A glutamine sits midway along the target strand at the heart of this binding site, offering its backbone to a strand of the binder while a binder helix closes over it. The target is nitrogen regulatory protein PII from Bacillota, and the binder is a 71-residue miniprotein.

Target sequence: MKKVECIIRPTKLEELIVAVEELGINGMNITQIAGYGKQRGKKDVYRGVEYEVKLKEKLKVEMVIAKDKVDDLIDVIIETTRTDEVGDGKIFVYSIEETVRIRTGERGQKAI

Starting binder: GYVELTRTFNGFLGDSAQYYEFAAQRQELVDILKDPDLPEEEREWNQGSVKITEVLLRIFKRHMERAARNQ

Here is the predicted structure of the unmutated complex.
């Protein structure tokens, strides 16, 4: 099994999920990510003018899939989420050494 | 200081109970947004979360309806 993690524009979420459901996705986590704060370059740094700097919101989508479907999943992610502009995000692929379902204690593929 | 905002939505497409969890989560967020004194950045953040739950509800509702027809 592999864990595939992608960082995408929020507007692409529905198209992605619809496209991947045919690949046998067993589960997904969607994390809304945005950084906001008193930014570098606000009051203390930028010409005495106070500005609010908002980081662009991204979604992290994590999916678990069989190893032999990873290339297809990567292709689907690119096809559904690419705009060819800076900020399209990245895909990370991780090997899963072990999976355990907490409720039952099942291990491996049975835990998926 | 810096405020880092994260909110995670867990879904398993084969679990129809997830629809009701997202519906409850959406309602909780809608209730938060009723506060007229909510800071603008928090309002924008929670509005984004509502949109995510709406996407998830559409997807899981479709899966529930397909499962009901196939039984």
């Amino acid at each position: 099994m592999k864990k595939v993690e992608c960082i995408i524009r929020p507007t692409k979420l529905e198209e992605l999920i619809v496209a991947v459901e045919e690949l046998g996705i067993n589960g997904m986590n969607i994390t809304q990510i945005a950084g906001y704060g008193k930014q570098r370059g606000k009051k203390d740094v930028y010409r005495g003018v106070e500005y609010e700097v908002k980081l662009k919101e991204k979604l992290k989508v994590e999916m678990v899939i069989a190893k032999d479907k990873v290339d297809d999943l990567i292709d689907v992610i690119i096809e559904t989420t690419r705009t060819d502009e800076v900020g399209d995000g990245k895909i990370f692929v991780y090997s899963i050494e072990e999976t355990v379902r907490i409720r039952t204690g099942e291990r491996g593929q049975k835990a998926i | 200081g810096y405020v880092e905002l994260t909110r995670t939505f867990n879904g398993f497409l084969g679990d129809s109970a997830q629809y009701y969890e997202f519906a409850a989560q959406r309602q909780e967020l809608v209730d938060i947004l009723k506060d007229p004194d909510l800071p603008e950045e928090e309002r924008e953040w929670n509005q984004g979360s509502v949109k995510i739950t709406e996407v998830l509800l559409r997807i899981f509702k479709r899966h529930m309806e397909r499962a009901a027809r196939n039984q």

All structures and outcomes here come from computation, with no affinity measured. Each mutant is built on and compared with the reference, the best design so far.

## Ile52 to alanine

What does I52A, in the binder's second helix, do? Predicted affinity falls sharply. Ile52 rests against the target's Gln32 and Leu59, whereas the alanine mutant cannot be placed reliably. A lone methyl group probably leaves too much of that space empty.

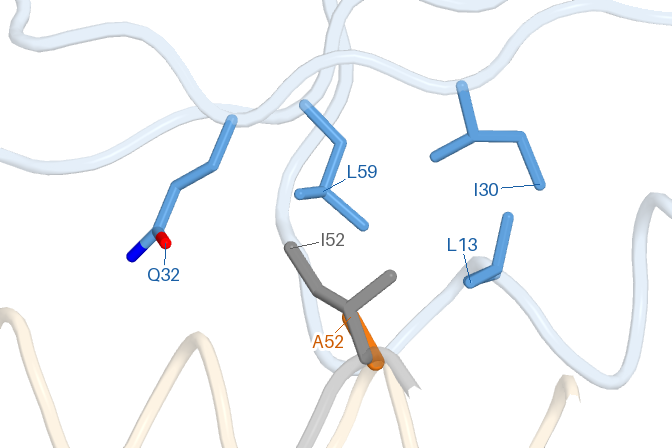
I52A near target Leu13, Ile30, Gln32 and Leu59, with the old side chain gray, the new one orange and target residues blue. Each close-up shows one of several predicted models, with close polar atoms joined by dashes; the description keeps to bonds found in a majority of the models.

## Ser49 to threonine

Does S49T, a turn earlier in that helix, matter? Predicted affinity stays about level. Either hydroxyl can hydrogen-bond to target Gln32, though the binder shifts and its strand loses hydrogen bonds to target Ala34 and Thr31.

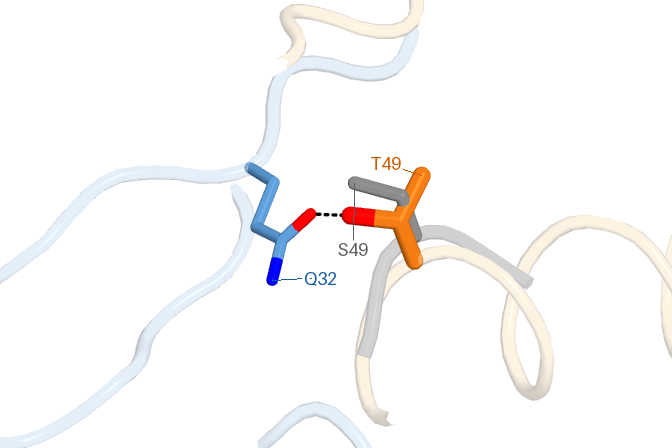
S49T beside target Gln32.

## Leu13 to lysine

How does the binder's loop take L13K? The modelled interaction is essentially unchanged. Leucine lies against target Glu21 and Met28, while lysine finds no lasting partner, and binder Leu56 leaves target Ile30. That packing seems dispensable in this reference.

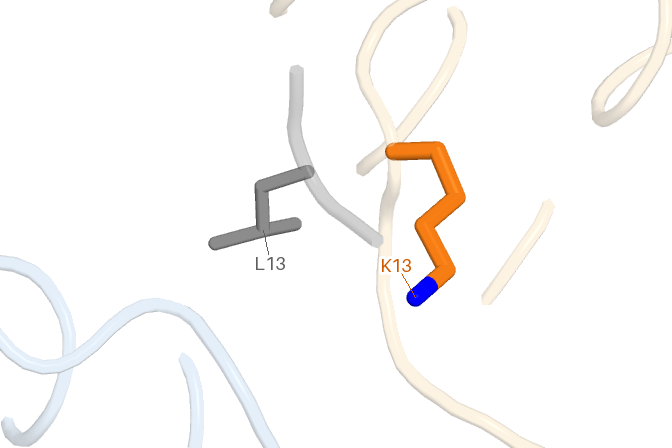
L13K, with the old binder laid onto the new pose.

## Phe12 to threonine

What follows from F12T, at the end of the binder's strand? Predicted affinity hardly moves. Threonine touches target Asn26 as phenylalanine does, suggesting that this polar neighbour has no need of an aromatic ring.

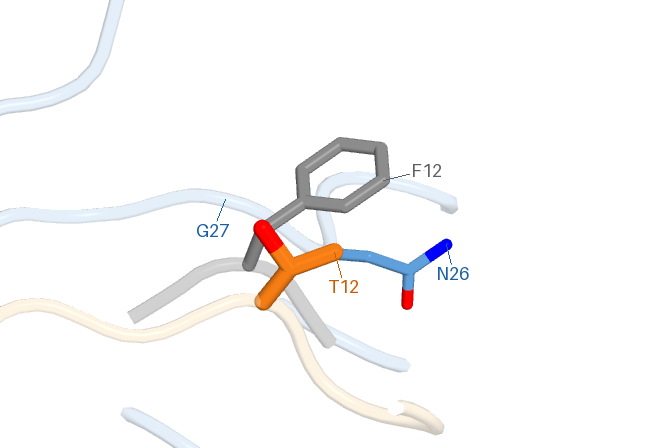
F12T near target Asn26 and Gly27.

## Val55 to tyrosine

How does V55Y fare in the second helix? The modelled interaction gets weaker. Valine nestles against Leu13 and Glu14 on the target's helix, but the mutant has no dependable placement. Tyrosine may be too bulky for the gap between the helices.

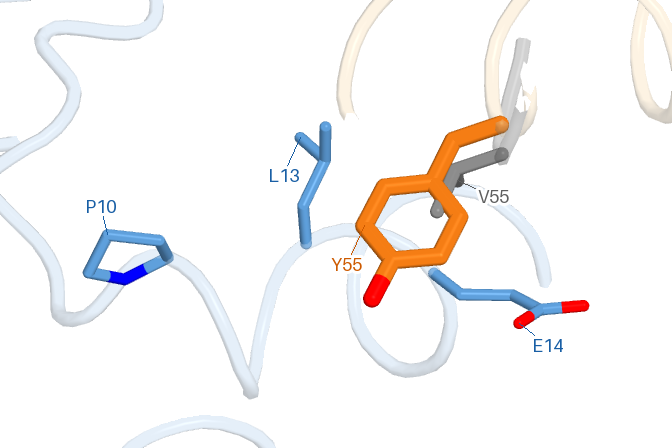
V55Y near target Pro10, Leu13 and Glu14.

## Trp45 to threonine

And W45T, earlier in the same helix? Predicted affinity remains much the same. Tryptophan covers target Gln32, Ile33 and Ala34, while threonine keeps only the backbone hydrogen bond with Gln32. A strand hydrogen bond and a salt bridge also disappear, so the contacts do not explain the even result.

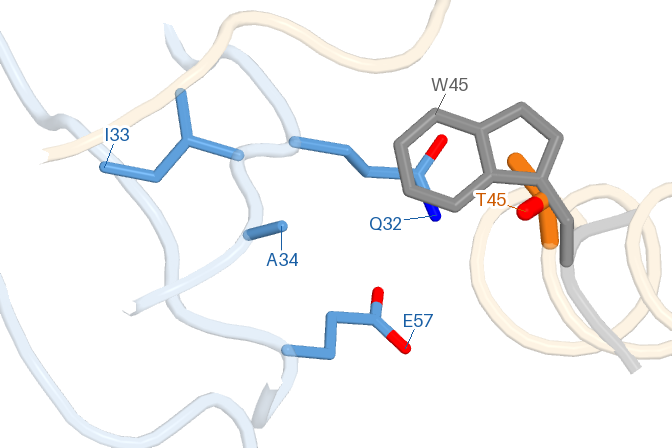
W45T near target Gln32, Ile33, Ala34 and Glu57.

## Trp45 to phenylalanine

What does W45F do at that position? Predicted affinity rises greatly, and this mutant becomes the reference. Phenylalanine retains the hydrogen bond and the packing against target Gln32 and Ala34, while target Ile33 now meets binder Thr6. The smaller ring plausibly covers the surface while letting the strands settle together, something tryptophan's bulk may hinder.

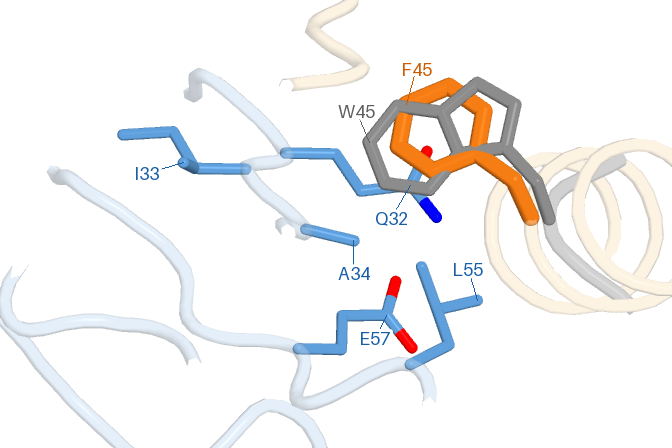
W45F near target Gln32, Ile33, Ala34, Leu55 and Glu57.

## Phe9 to valine

How does the binder's strand respond to F9V? The modelled interaction gets much weaker. Phe9 pairs with the backbone of target Ile30 and leans on that residue, but Val9 does both with Met28. Binder Leu5 and Arg7 likewise slide two residues along the target, and Val3 loses its bond to target Tyr36. Valine generally suits strands, so the ring's particular job may be to hold the pairing in register.

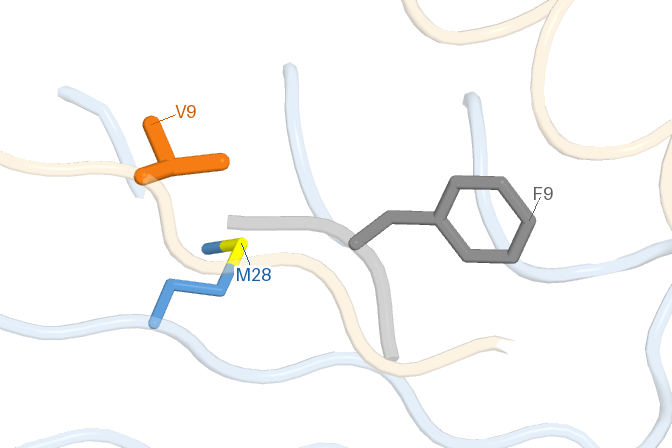
F9V beside target Met28, with the old binder laid onto the new pose.

## Phe45 to serine

What happens with F45S in the second helix? Predicted affinity decreases steeply. Serine preserves the backbone hydrogen bond with target Gln32 but none of the ring's packing on Gln32 and Ala34. Binder residues 2 to 4 lose contacts too, which suggests that the ring supports the neighbouring strand.

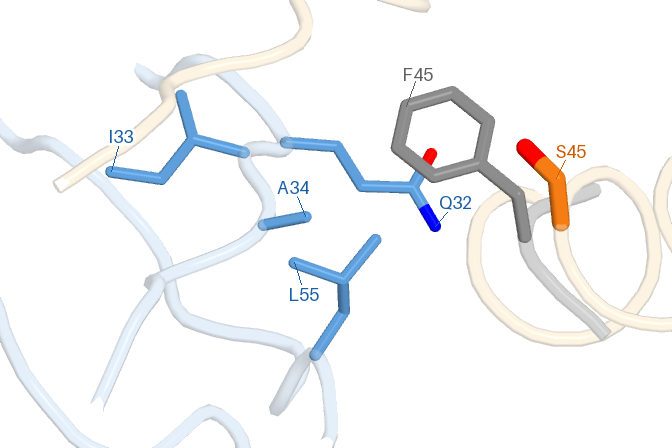
F45S near target Gln32, Ile33, Ala34 and Leu55.

## Phe45 to glutamine

What about a longer polar side chain, F45Q? Predicted affinity falls far below the reference's. Glutamine also keeps just the hydrogen bond with target Gln32. Binder Glu4 gains a salt bridge to target Lys60, but backbone pairing with target Ala34 and Tyr36 is lost. Length apparently cannot substitute for a flat, nonpolar face.

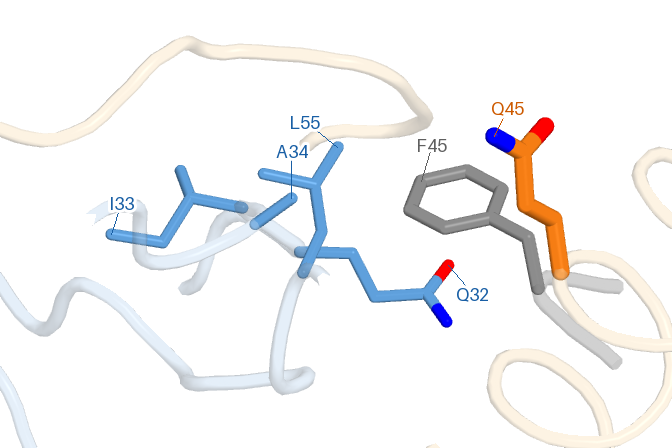
F45Q near target Gln32, Ile33, Ala34 and Leu55.

## Phe12 to asparagine

Does F12N change anything at the strand's end? Predicted affinity increases, and the replacement joins W45F in the reference. Both the old and new residues only graze target Asn26 and Gly27, so the contacts offer no explanation. Asparagine may better suit the backbone as it turns into the loop.

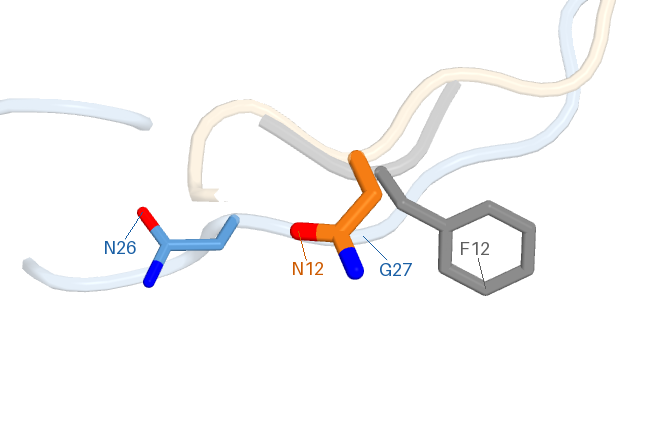
F12N near target Asn26 and Gly27.

## Ile52 to leucine

What comes of swapping isomers with I52L in the second helix? The modelled interaction becomes far weaker. In this reference, isoleucine reaches target Leu13, Gln32 and Leu59. Leucine meets Ile30 and Leu59 instead, and binder Val55 also loses target Leu13. Together with the alanine mutant, this points to a pocket that is sensitive to both size and branching.

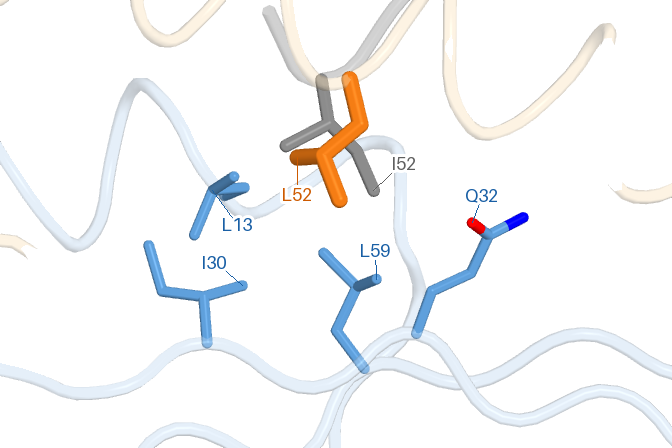
I52L among target Leu13, Ile30, Gln32 and Leu59.

## Leu13 to glutamate

How does L13E fare in the binder's loop? There is a large fall in predicted affinity. Leucine here touches target Glu21 and Asn26 and pairs with the latter's backbone, while glutamate holds no stable contact. The binder shifts, and its strand loses target Tyr36. Since lysine is tolerated, albeit in an earlier reference, repulsion from target Glu21 is a plausible cause.

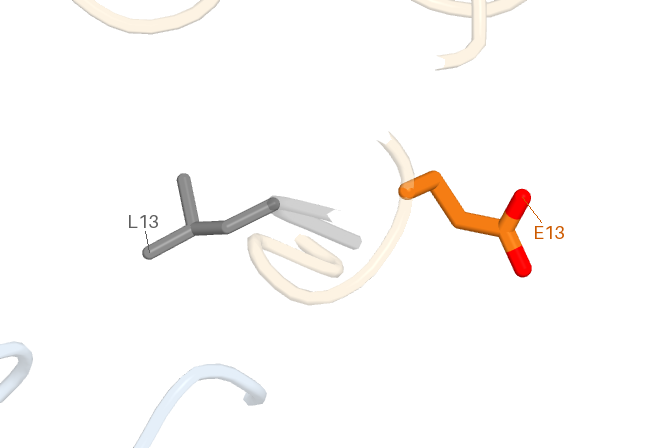
L13E, with the old binder laid onto the new pose.

## Gly48 to tyrosine

What does G48Y bring to the second helix? Predicted affinity decreases greatly. Glycine only skims target Gln32 and Glu57. Tyrosine presses against target Pro10 and Glu57, but binder Ile52 parts from target Leu59. The ring may wedge the helix away from a surface that glycine lets it approach.

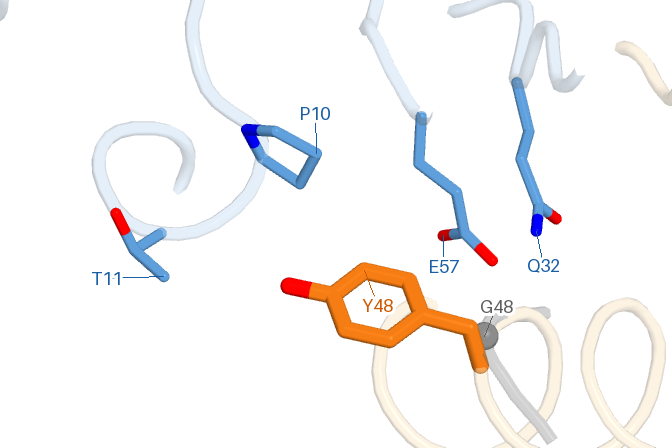
G48Y near target Pro10, Thr11, Gln32 and Glu57.

## Gly11 to valine

And G11V, in the binder's strand? The modelled interaction gets stronger, making this mutant the reference. Valine keeps glycine's backbone bond to target Met28 and adds packing against it. Elsewhere, binder Phe9 gains packing with target Ile30, and binder Tyr2 with target Leu55. A beta-branched side chain probably steadies the strand while covering the nonpolar methionine.

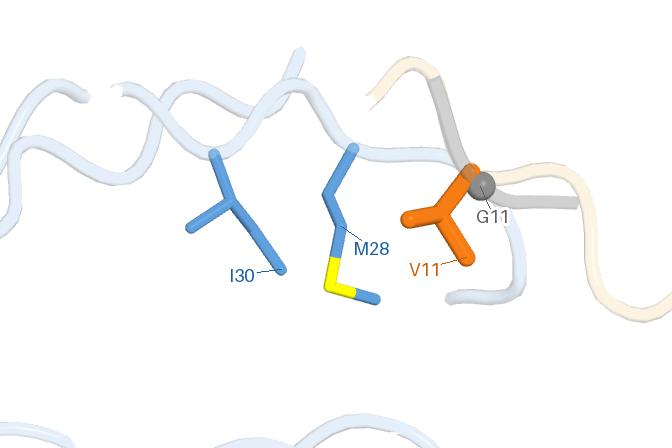
G11V beside target Met28 and Ile30.

## Asn12 to aspartate

Does adding a charge with N12D matter at the strand's end? Predicted affinity holds roughly steady. Aspartate, like asparagine, scarcely reaches target Asn26 and Gly27, and their similar shapes may serve the backbone equally well.

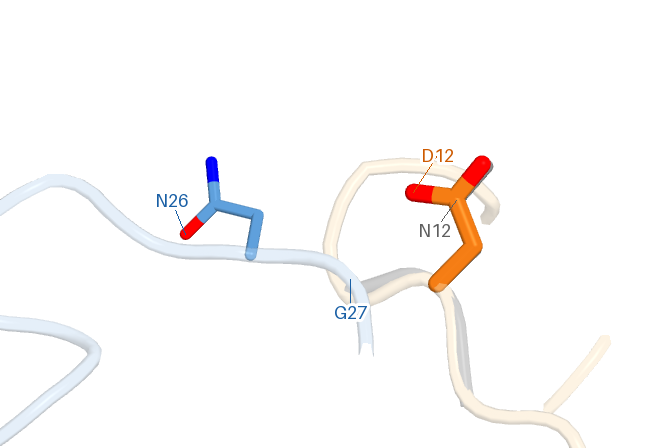
N12D near target Asn26 and Gly27.

## His63 to lysine

What is the effect of H63K, late in the second helix? The modelled interaction is about as strong as before. Histidine hydrogen-bonds to target Glu21 and rests against it, while lysine forms a salt bridge with it. Binder Arg62 and Arg66 already engage that glutamate, so another positive charge may add little.

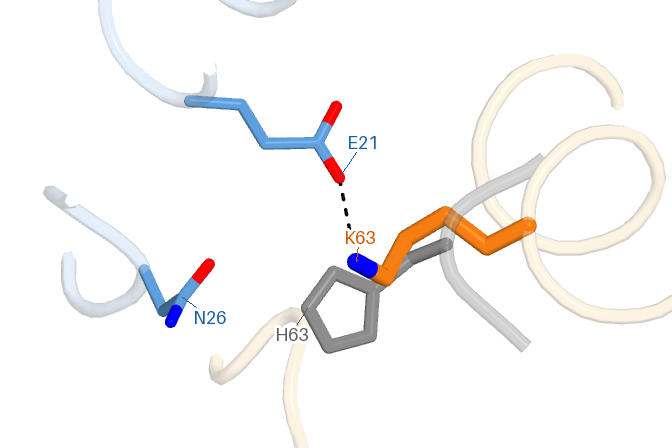
H63K near target Glu21 and Asn26.

## Leu5 to phenylalanine

How does L5F do, early in the strand? Predicted affinity shows no real change. Both residues pair with the backbone of target Ala34 and lie against target Tyr36, so either hydrophobic side chain seems adequate.

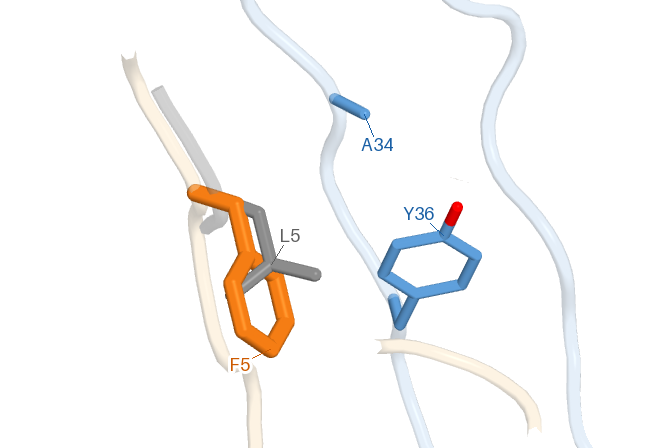
L5F beside target Ala34 and Tyr36.

## Glu44 to serine

What does E44S do in the second helix? It leaves predicted affinity about where it is. Glutamate packs and forms a salt bridge with target Lys54, whereas serine merely brushes target Tyr36. The ion pair may be worth little because water competes for both charges.

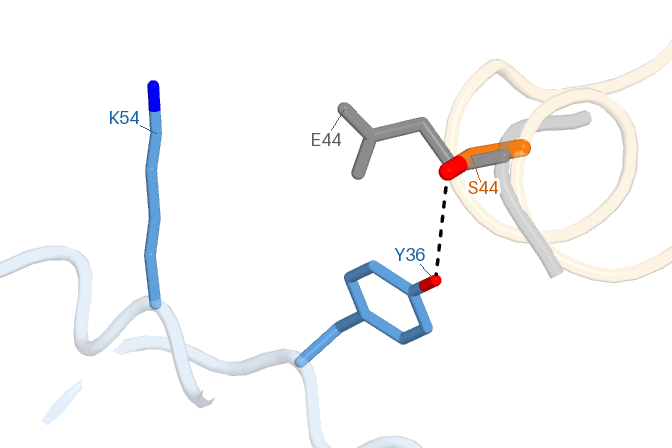
E44S near target Tyr36 and Lys54.

## What the target asks of a binder

The best design carries W45F, F12N and G11V, and its predicted affinity is far above that of the start, with a confidently modelled interface.

Its sequence: GYVELTRTFNVNLGDSAQYYEFAAQRQELVDILKDPDLPEEEREFNQGSVKITEVLLRIFKRHMERAARNQ

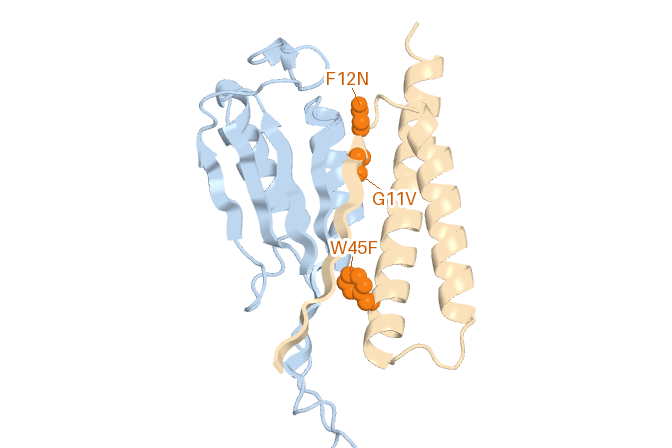
The whole final complex, with the target pale blue, the binder pale orange and the side chains that differ from the start as orange spheres.

The predictions favor a binder strand paired in register with the target from Met28 to Lys38. On that strand they prefer Phe9 against target Ile30 and Val11 against target Met28, followed by asparagine or aspartate at binder position 12. Position 5 accepts leucine or phenylalanine.

On the binder's helix, they favor a close fit around target Gln32: phenylalanine at 45, glycine at 48, serine or threonine at 49 and isoleucine at 52, with a compact valine at 55 against the target's helix. Binder Arg58, Arg62 and Arg66 meet the acidic patch of target Glu14, Glu21 and Glu22, though no mutant tests them. Binder positions 44 and 63 tolerate the replacements tried.

The predictions argue against tyrosine at binder positions 48 and 55, alanine or leucine at 52, valine at 9 and glutamate at 13. At 45, they prefer a single nonpolar ring to either tryptophan or a polar side chain.